Interviewer: How can a minibinder cover a site on DNA-3-methyladenine glycosylase II where oily side chains lie among glutamines, serines and arginines?

Designer: It has to bury the oily surface while giving partners to the polar groups it shields from water. All the structures and binding effects we discuss are computed, not measured in a laboratory.

Interviewer: The target sequence is: MSQQTVVNIPITDHDNFSFAECLVFLGRSEKECLHYVEGGVVQKMIVSNGQPVLVEISDDAASKALRVTVRSTGDRANDLNGSNRLKELKGPRGLKGLNDLSGANELSGSNDLNGSNRLKELKGPRGLQGLNDSNDSMSIDEVYIRRYISHWLHLDADLRSFYDFAAKDTVLASLAARYKGLRLIGIPDLFEALTWSITGQQITLGFAYTLRQRFIQAFGHHAVIDGKDHYVYPHPSVIAALEPASLISMQFSRSKADYIIRLAQSMTDGHLTAEQLENMDYQQAREHLISFRGIGNWSANYVLMKYHRHYQALPLEDAGLHNALKYQLQLSSKPSLADVKTYTQHWKEHAAYATFYLWRSLY

The starting binder is: MELKKVQEFAKKKGFKIEGEGYMDKNDGDKQILIYYDKDEDIFEVFLSKDEDGKPESLGYEELNKEEIIKFLSKL

Modelled complex:
Amino acid sequence: MSQQTVVNIPITDHDNFSFAECLVFLGRSEKECLHYVEGGVVQKMIVSNGQPVLVEISDDAASKALRVTVRSTGDRANDLNGSNRLKELKGPRGLKGLNDLSGANELSGSNDLNGSNRLKELKGPRGLQGLNDSNDSMSIDEVYIRRYISHWLHLDADLRSFYDFAAKDTVLASLAARYKGLRLIGIPDLFEALTWSITGQQITLGFAYTLRQRFIQAFGHHAVIDGKDHYVYPHPSVIAALEPASLISMQFSRSKADYIIRLAQSMTDGHLTAEQLENMDYQQAREHLISFRGIGNWSANYVLMKYHRHYQALPLEDAGLHNALKYQLQLSSKPSLADVKTYTQHWKEHAAYATFYLWRSLY
Amino acid sequence: MELKKVQEFAKKKGFKIEGEGYMDKNDGDKQILIYYDKDEDIFEVFLSKDEDGKPESLGYEELNKEEIIKFLSKL
Repeated sequence: MSQQTVVNIPITDHDNFSFAECLVFLGRSEKECLHYVEGGVVQKMIVSNGQPVLVEISDDAASKALRVTVRSTGDRANDLNGSNRLKELKGPRGLKGLNDLSGANELSGSNDLNGSNRLKELKGPRGLQGLNDSNDSMSIDEVYIRRYISHWLHLDADLRSFYDFAAKDTVLASLAARYKGLRLIGIPDLFEALTWSITGQQITLGFAYTLRQRFIQAFGHHAVIDGKDHYVYPHPSVIAALEPASLISMQFSRSKADYIIRLAQSMTDGHLTAEQLENMDYQQAREHLISFRGIGNWSANYVLMKYHRHYQALPLEDAGLHNALKYQLQLSSKPSLADVKTYTQHWKEHAAYATFYLWRSLY
Repeated sequence: MELKKVQEFAKKKGFKIEGEGYMDKNDGDKQILIYYDKDEDIFEVFLSKDEDGKPESLGYEELNKEEIIKFLSKL
């Protein structure tokens, strides 16, 4: 039983967009289990209004857009764990609506909110509450899907200012030319971004992906569609209820297990929300994130770069950034943090994109 | 400095150093994984059996500096 809808998503500054570069990034780990990259197509399961849908993304260069096919998975909304319900994502605009989508189910690799699937009882003026109490479970929220994919692949970015800057920068000029059209691939789910940044601390990227795969497969919603396993990222309310032993048994360090569970509890209790971060400037958001155990300057900047889309975010401590700078500047040894700061402090509002292009140079 | 000594001893025992406080050793279907928690000054030791890509825990211990050296010396 599948219902299929086609959505075209326009790409801002399309001359500076490469779907091929998106595919390279999205296919970089064999342990990725939230999406598939095959035959020039990306498949991902997303939760929209408490219902899992499968999106299939392909390039439509002639239309300067992505072609997105959306298919219901056959699951019932009332069978999902976590909270959803979250079709009232009316966000006025700005990043909040996007954040909220990942969570309001905000949360997992799709997104949305809070509270419960029965958010319809809020009955807001969201239109037709009285007319449509329980009949909207089968609808596909095209607005949410457009916002999710646009955030994920940064389709509304305008790279001209970055390329003008990069062309004049000793480090960035060749990278900008070589990787033209690379967009900063984000993480539209705050919980996913935060917990990924904790998971990856002090271990190799390969092992971080192993831990992430275990985490998703153990606690994420799972469906088999056309013979392939699809997952969404675990919901904070599921993780908030865990004992640390559940993660330690998967080889998460005890500190990481504690940080991840406490973070999930803070999000479930409302002490950390996407809405709070949306209302903060970069410095306020960074200081707020660092106030949570397990989140230092690197993790905070990673989240502000990948989730919040703060262009000035700079994960100064990042080992990949240091290695990439060593190679680009032909240094004999890895630069000190003070040296890295000197090399990067002029980037300003280009810091996130500069960092991402430098990361690209390593894979 | 003391982490470096533990890492060097672990390398002699067949461990691979996989980051700043992470090291592991595989022996057939068994794995020993060691994290170093610098804030607690503790080594977390995970003993597991990996079949079909899913680890089965065989043990978990938290060891101080003297205990980790003793553990490694028995390998």

The first mutant changes L to N at position 33, on the binder's third strand. What happens?

Designer: L33 rests against the target's F207 and Q251. The mutant ranks far worse, so the start remains our reference, the design to beat. No reliable bound arrangement emerges, but a polar amide is probably a poor substitute for leucine beside an aromatic ring.

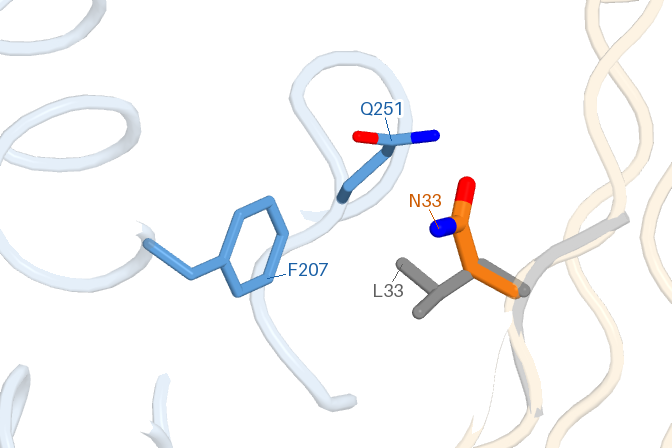
L to N at position 33, overlaid on the reference pose near target F207 and Q251, with the old side chain gray, the new orange and target residues blue. Only one of the repeated predictions is pictured each time, with dashes for its possible hydrogen bonds; the discussion ignores those that don't recur across predictions.

Interviewer: What about G to L at position 21, in a loop, with D to I at position 24, on the second strand?

Designer: Neither original residue keeps contact with the target. The pair ranks better and becomes the reference. The binder shifts and L21 meets target Q202, while I24 finds no lasting partner. That new contact may help, but the two edits' effects cannot be separated.

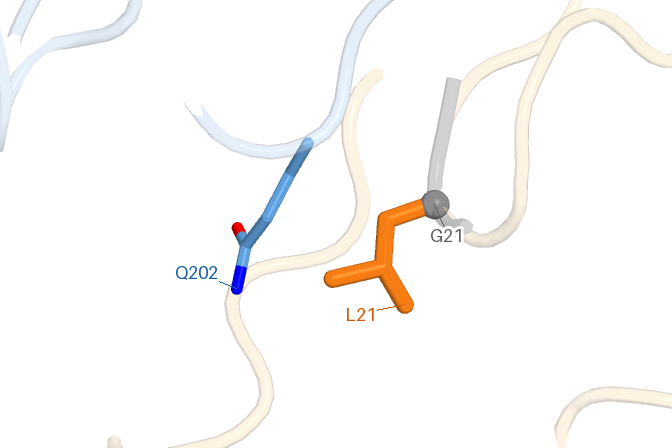
G to L at position 21, with target Q202.

Interviewer: And E to D at position 44 together with F to W at position 46?

Designer: Both lie on the fourth strand. E44 touches target S253 and R254, hydrogen bonding to the latter's backbone, while F46 covers target I248, Q251 and F252. The pair is expected to reduce affinity sharply and is dropped. There is no dependable pose to inspect. Aspartate may be too short, tryptophan too bulky, or both.

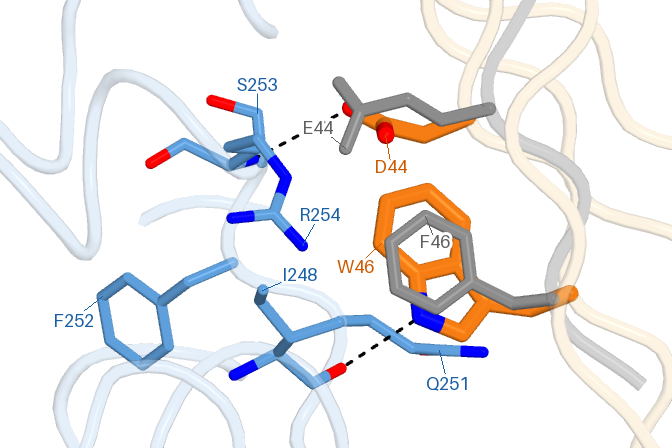
E to D at position 44 and F to W at position 46, with target I248, Q251, F252, S253 and R254.

Interviewer: How does Y to H at position 35 fare?

Designer: This third-strand tyrosine lies against target Q251 and S253 and hydrogen bonds to the Q251 backbone. The ranking hardly moves, and the reference stays. The binder adopts a different pose, with histidine only grazing S253. The contacts don't explain why that costs so little.

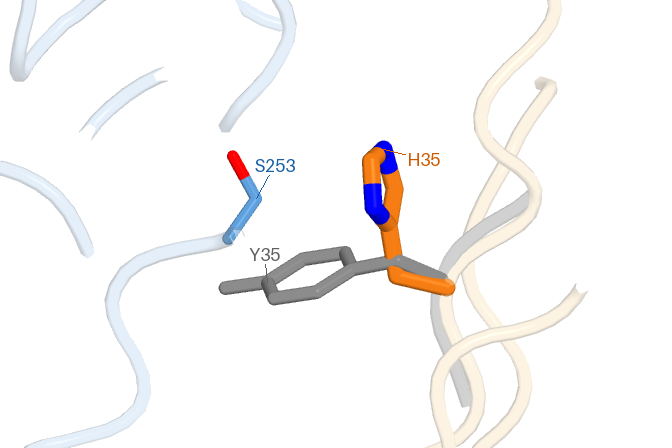
Y to H at position 35 near target S253, with the old binder overlaid on the new pose.

Interviewer: What does L to A at position 21 do?

Designer: The loop leucine leans on target Q202. Alanine ranks better and is carried forward. It scarcely reaches Q202, but binder E20 now nestles against that residue, and their backbones hydrogen bond. Perhaps alanine lets the loop approach more closely than leucine while being less floppy than glycine.

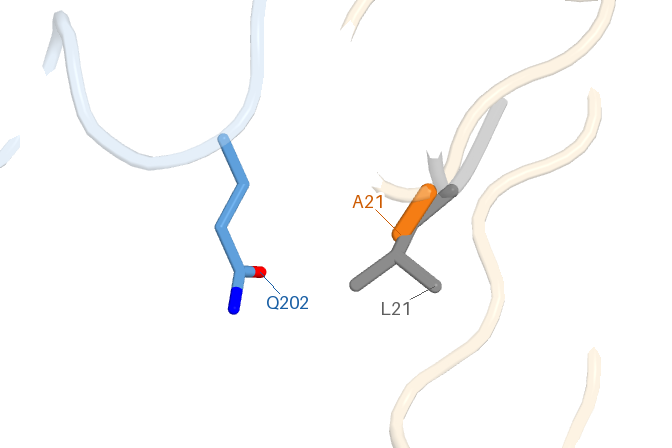
L to A at position 21, with target Q202.

Interviewer: And reversing a charge, K to E at position 5?

Designer: K5, in the first helix, has no persistent target contact. Predicted affinity is essentially unchanged, so lysine stays. Glutamate doesn't engage the target either, which probably explains the indifference.

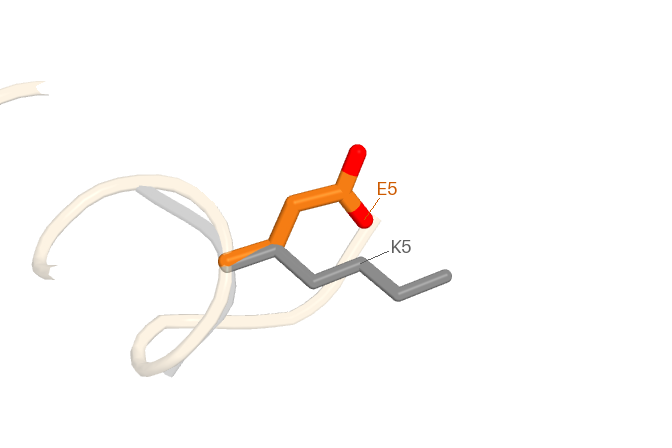
K to E at position 5, with no target residue near enough to draw.

Interviewer: What comes of D to I at position 50?

Designer: The aspartate, on the fourth strand, has no regular partner on the target. This edit is expected to enhance affinity and joins the reference. Isoleucine only brushes target R214 and Q251, but the backbone of binder G53 gains a hydrogen bond to R214, and binder P55 settles against target M250 and Q251. The benefit seems indirect, through better seating of the nearby chain.

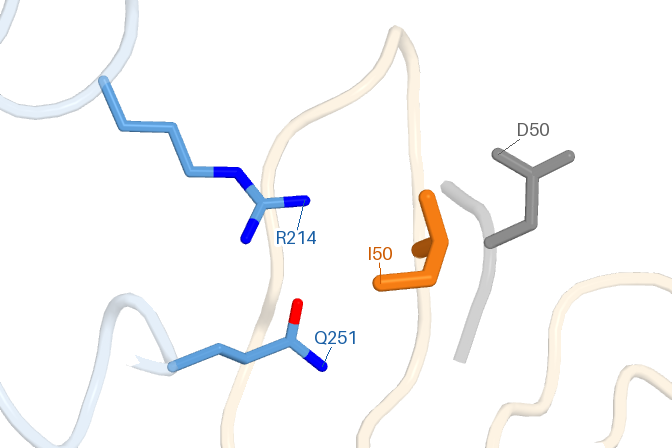
D to I at position 50, with target R214 and Q251.

Interviewer: Take D to S at position 37, with F to L at position 46.

Designer: D37, on the third strand, just reaches target S255, and F46 sits on target I248 and Q251. The mutant ranks about level and isn't kept. S37 loses contact, while L46 retains both partners, suggesting that leucine can fill this hydrophobic role. The pose shifts, trading contacts such as binder E20 on target Q202 for others, including binder S57 on target S249.

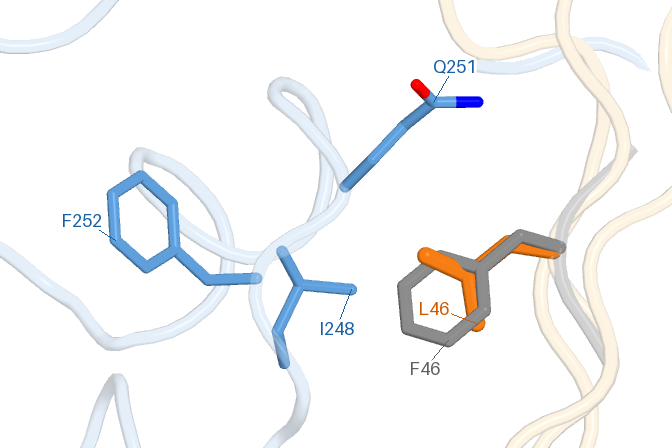
F to L at position 46 near target I248, Q251 and F252, with the old binder overlaid on the new pose.

Interviewer: What about Y to M at position 22?

Designer: From the second strand, Y22 covers target I203, T204 and F207 and hydrogen bonds to T204. Methionine ranks much the same, leaving the reference in place. In a shifted pose it keeps I203 and F207, so covering those oily residues may matter more than the hydrogen bond.

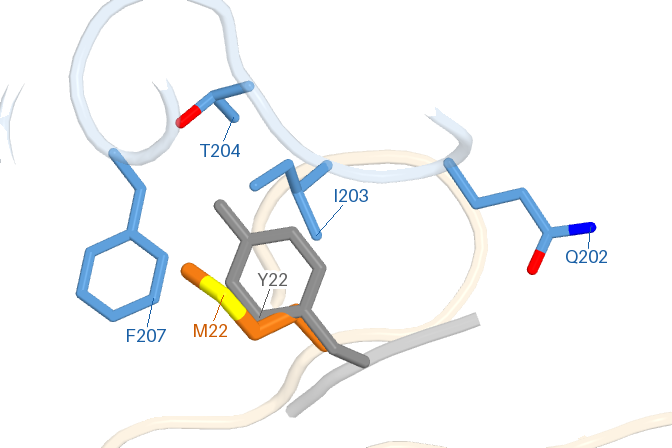
Y to M at position 22, with target Q202, I203, T204 and F207.

Interviewer: And E to D at position 44, plus E to D at position 62?

Designer: E44 contacts target S253 and R254, bonding to the R254 backbone, and E62, on the fifth strand, forms a salt bridge with that arginine. This mutant ranks far worse, and both glutamates stay. D62 preserves the salt bridge, but D44 keeps only S253, and the shifted binder loses E20's hold on target Q202. Shorter reach at position 44 is a plausible cause, though neither edit appears alone.

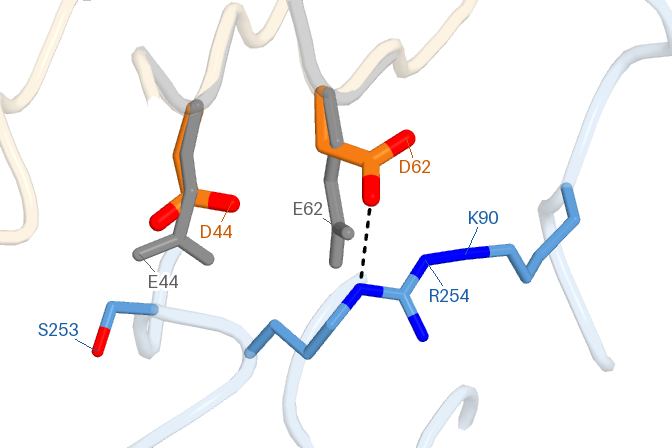
E to D at positions 44 and 62 near target K90, S253 and R254, with the old binder overlaid on the new pose.

Interviewer: How about E to K at position 2?

Designer: E2 belongs to the first helix and makes no sustained target contact. Expected affinity holds steady, and the edit is left out. Lysine also stays clear of the target, so the charge here seems unimportant.

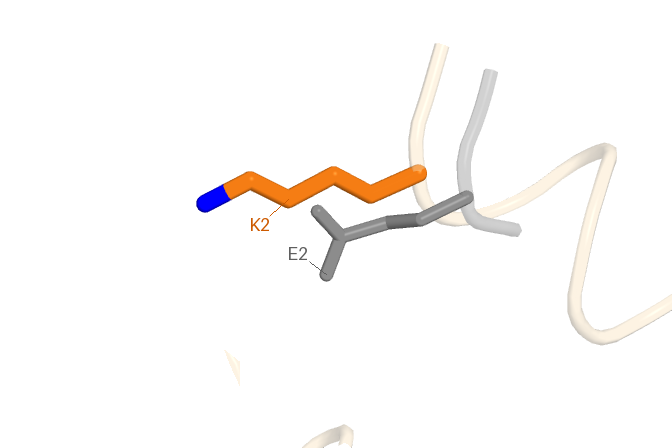
E to K at position 2, with no target residue near enough to draw.

Interviewer: What follows from E to D at position 20?

Designer: This loop glutamate lies against target Q202, with a hydrogen bond between their backbones. The mutant roughly ties with the reference, which stands. Aspartate has no stable target contact, so that bond looks dispensable and may not be what favors alanine at position 21.

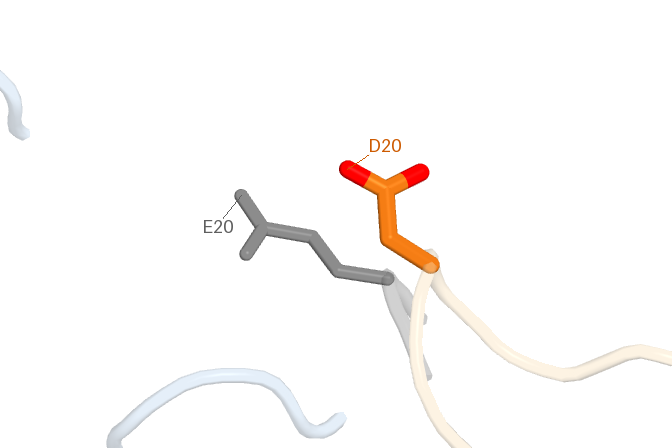
E to D at position 20, with the old binder overlaid on the new pose and no target residue near enough to draw.

Interviewer: And Y to W at position 35?

Designer: In the reference, Y35 touches target F207, Q251 and S253 and bonds to the Q251 backbone. Tryptophan is expected to reduce affinity and is set aside. It keeps the bond and reaches target I203 and K256, but the binder moves, parting its E20 from target Q202 and its Y22 from target T204. Since the smaller histidine is tolerated, the extra bulk may disturb the surrounding fit.

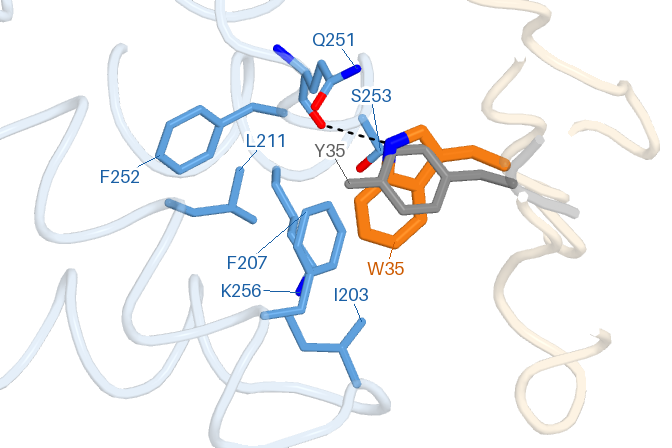
Y to W at position 35, with target I203, F207, L211, Q251, F252, S253 and K256.

Interviewer: Where does Y to I at position 22 land?

Designer: The tyrosine spans target I203, T204 and F207, bonding to T204. Isoleucine makes no appreciable difference to the ranking and isn't adopted. The pose shifts and contacts change elsewhere, but like methionine it covers I203 and F207, which again appears sufficient.

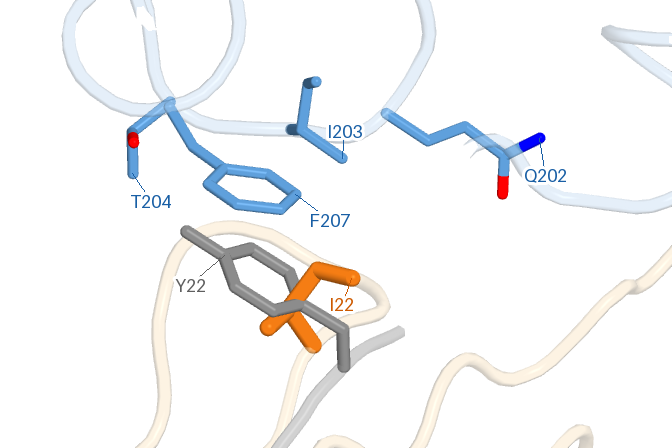
Y to I at position 22, with target Q202, I203, T204 and F207.

Interviewer: What about E to R at position 44, with K to A at position 54?

Designer: E44 meets target S253 and R254 and bonds to the R254 backbone, while K54, on the fifth strand, skims target Q217. Predicted affinity is greatly reduced, so the reference holds. No trustworthy pose results. Arginine would probably repel R254 and cannot accept a hydrogen bond as glutamate does, although the edit at position 54 may contribute.

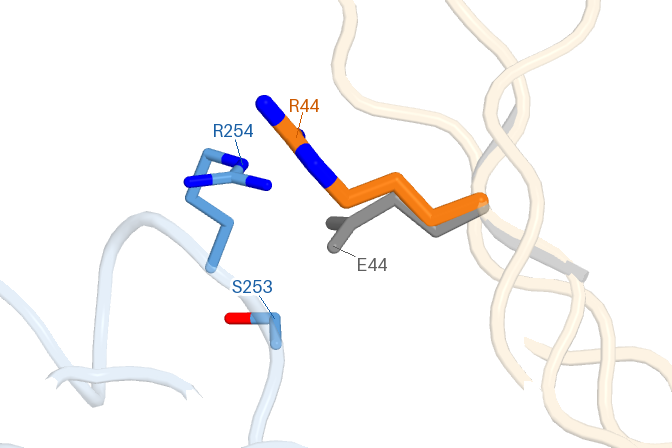
E to R at position 44, overlaid on the reference pose near target S253 and R254.

Interviewer: Which design ranks best overall?

Designer: The one combining G to A at position 21, D to I at position 24 and D to I at position 50. It ranks far better than the start, and its interface is predicted with confidence.

Its sequence is: MELKKVQEFAKKKGFKIEGEAYMIKNDGDKQILIYYDKDEDIFEVFLSKIEDGKPESLGYEELNKEEIIKFLSKL

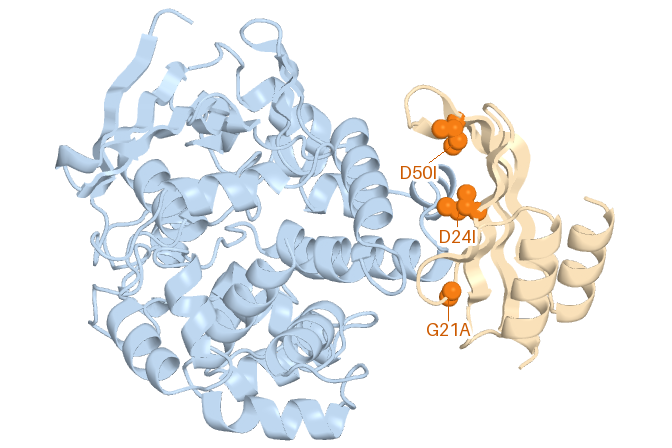
The final complex, with the target pale blue, the binder pale orange and side chains that differ from the start as orange spheres.

Interviewer: So what does this target want from a binder?

Designer: The predictions favor a sheet that lays hydrophobic side chains over target I203, F207 and I248. On the binder, that means leucine at 33, tyrosine, methionine or isoleucine at 22, and phenylalanine or perhaps leucine at 46. Binder Q31, Y35 and S48 supply hydrogen bonds to target Q251, though histidine is tolerated at 35. Target R254 is met by binder E44 at its backbone and E62 at its charge. Around the edges, the models favor alanine at 21 and isoleucine at 50, while the separate value of isoleucine at 24 is unknown.

They argue against asparagine at 33 and tryptophan at 35. They also favor keeping glutamate at 44, since every mutant that shortens it or reverses its charge ranks far worse, albeit always alongside a second edit.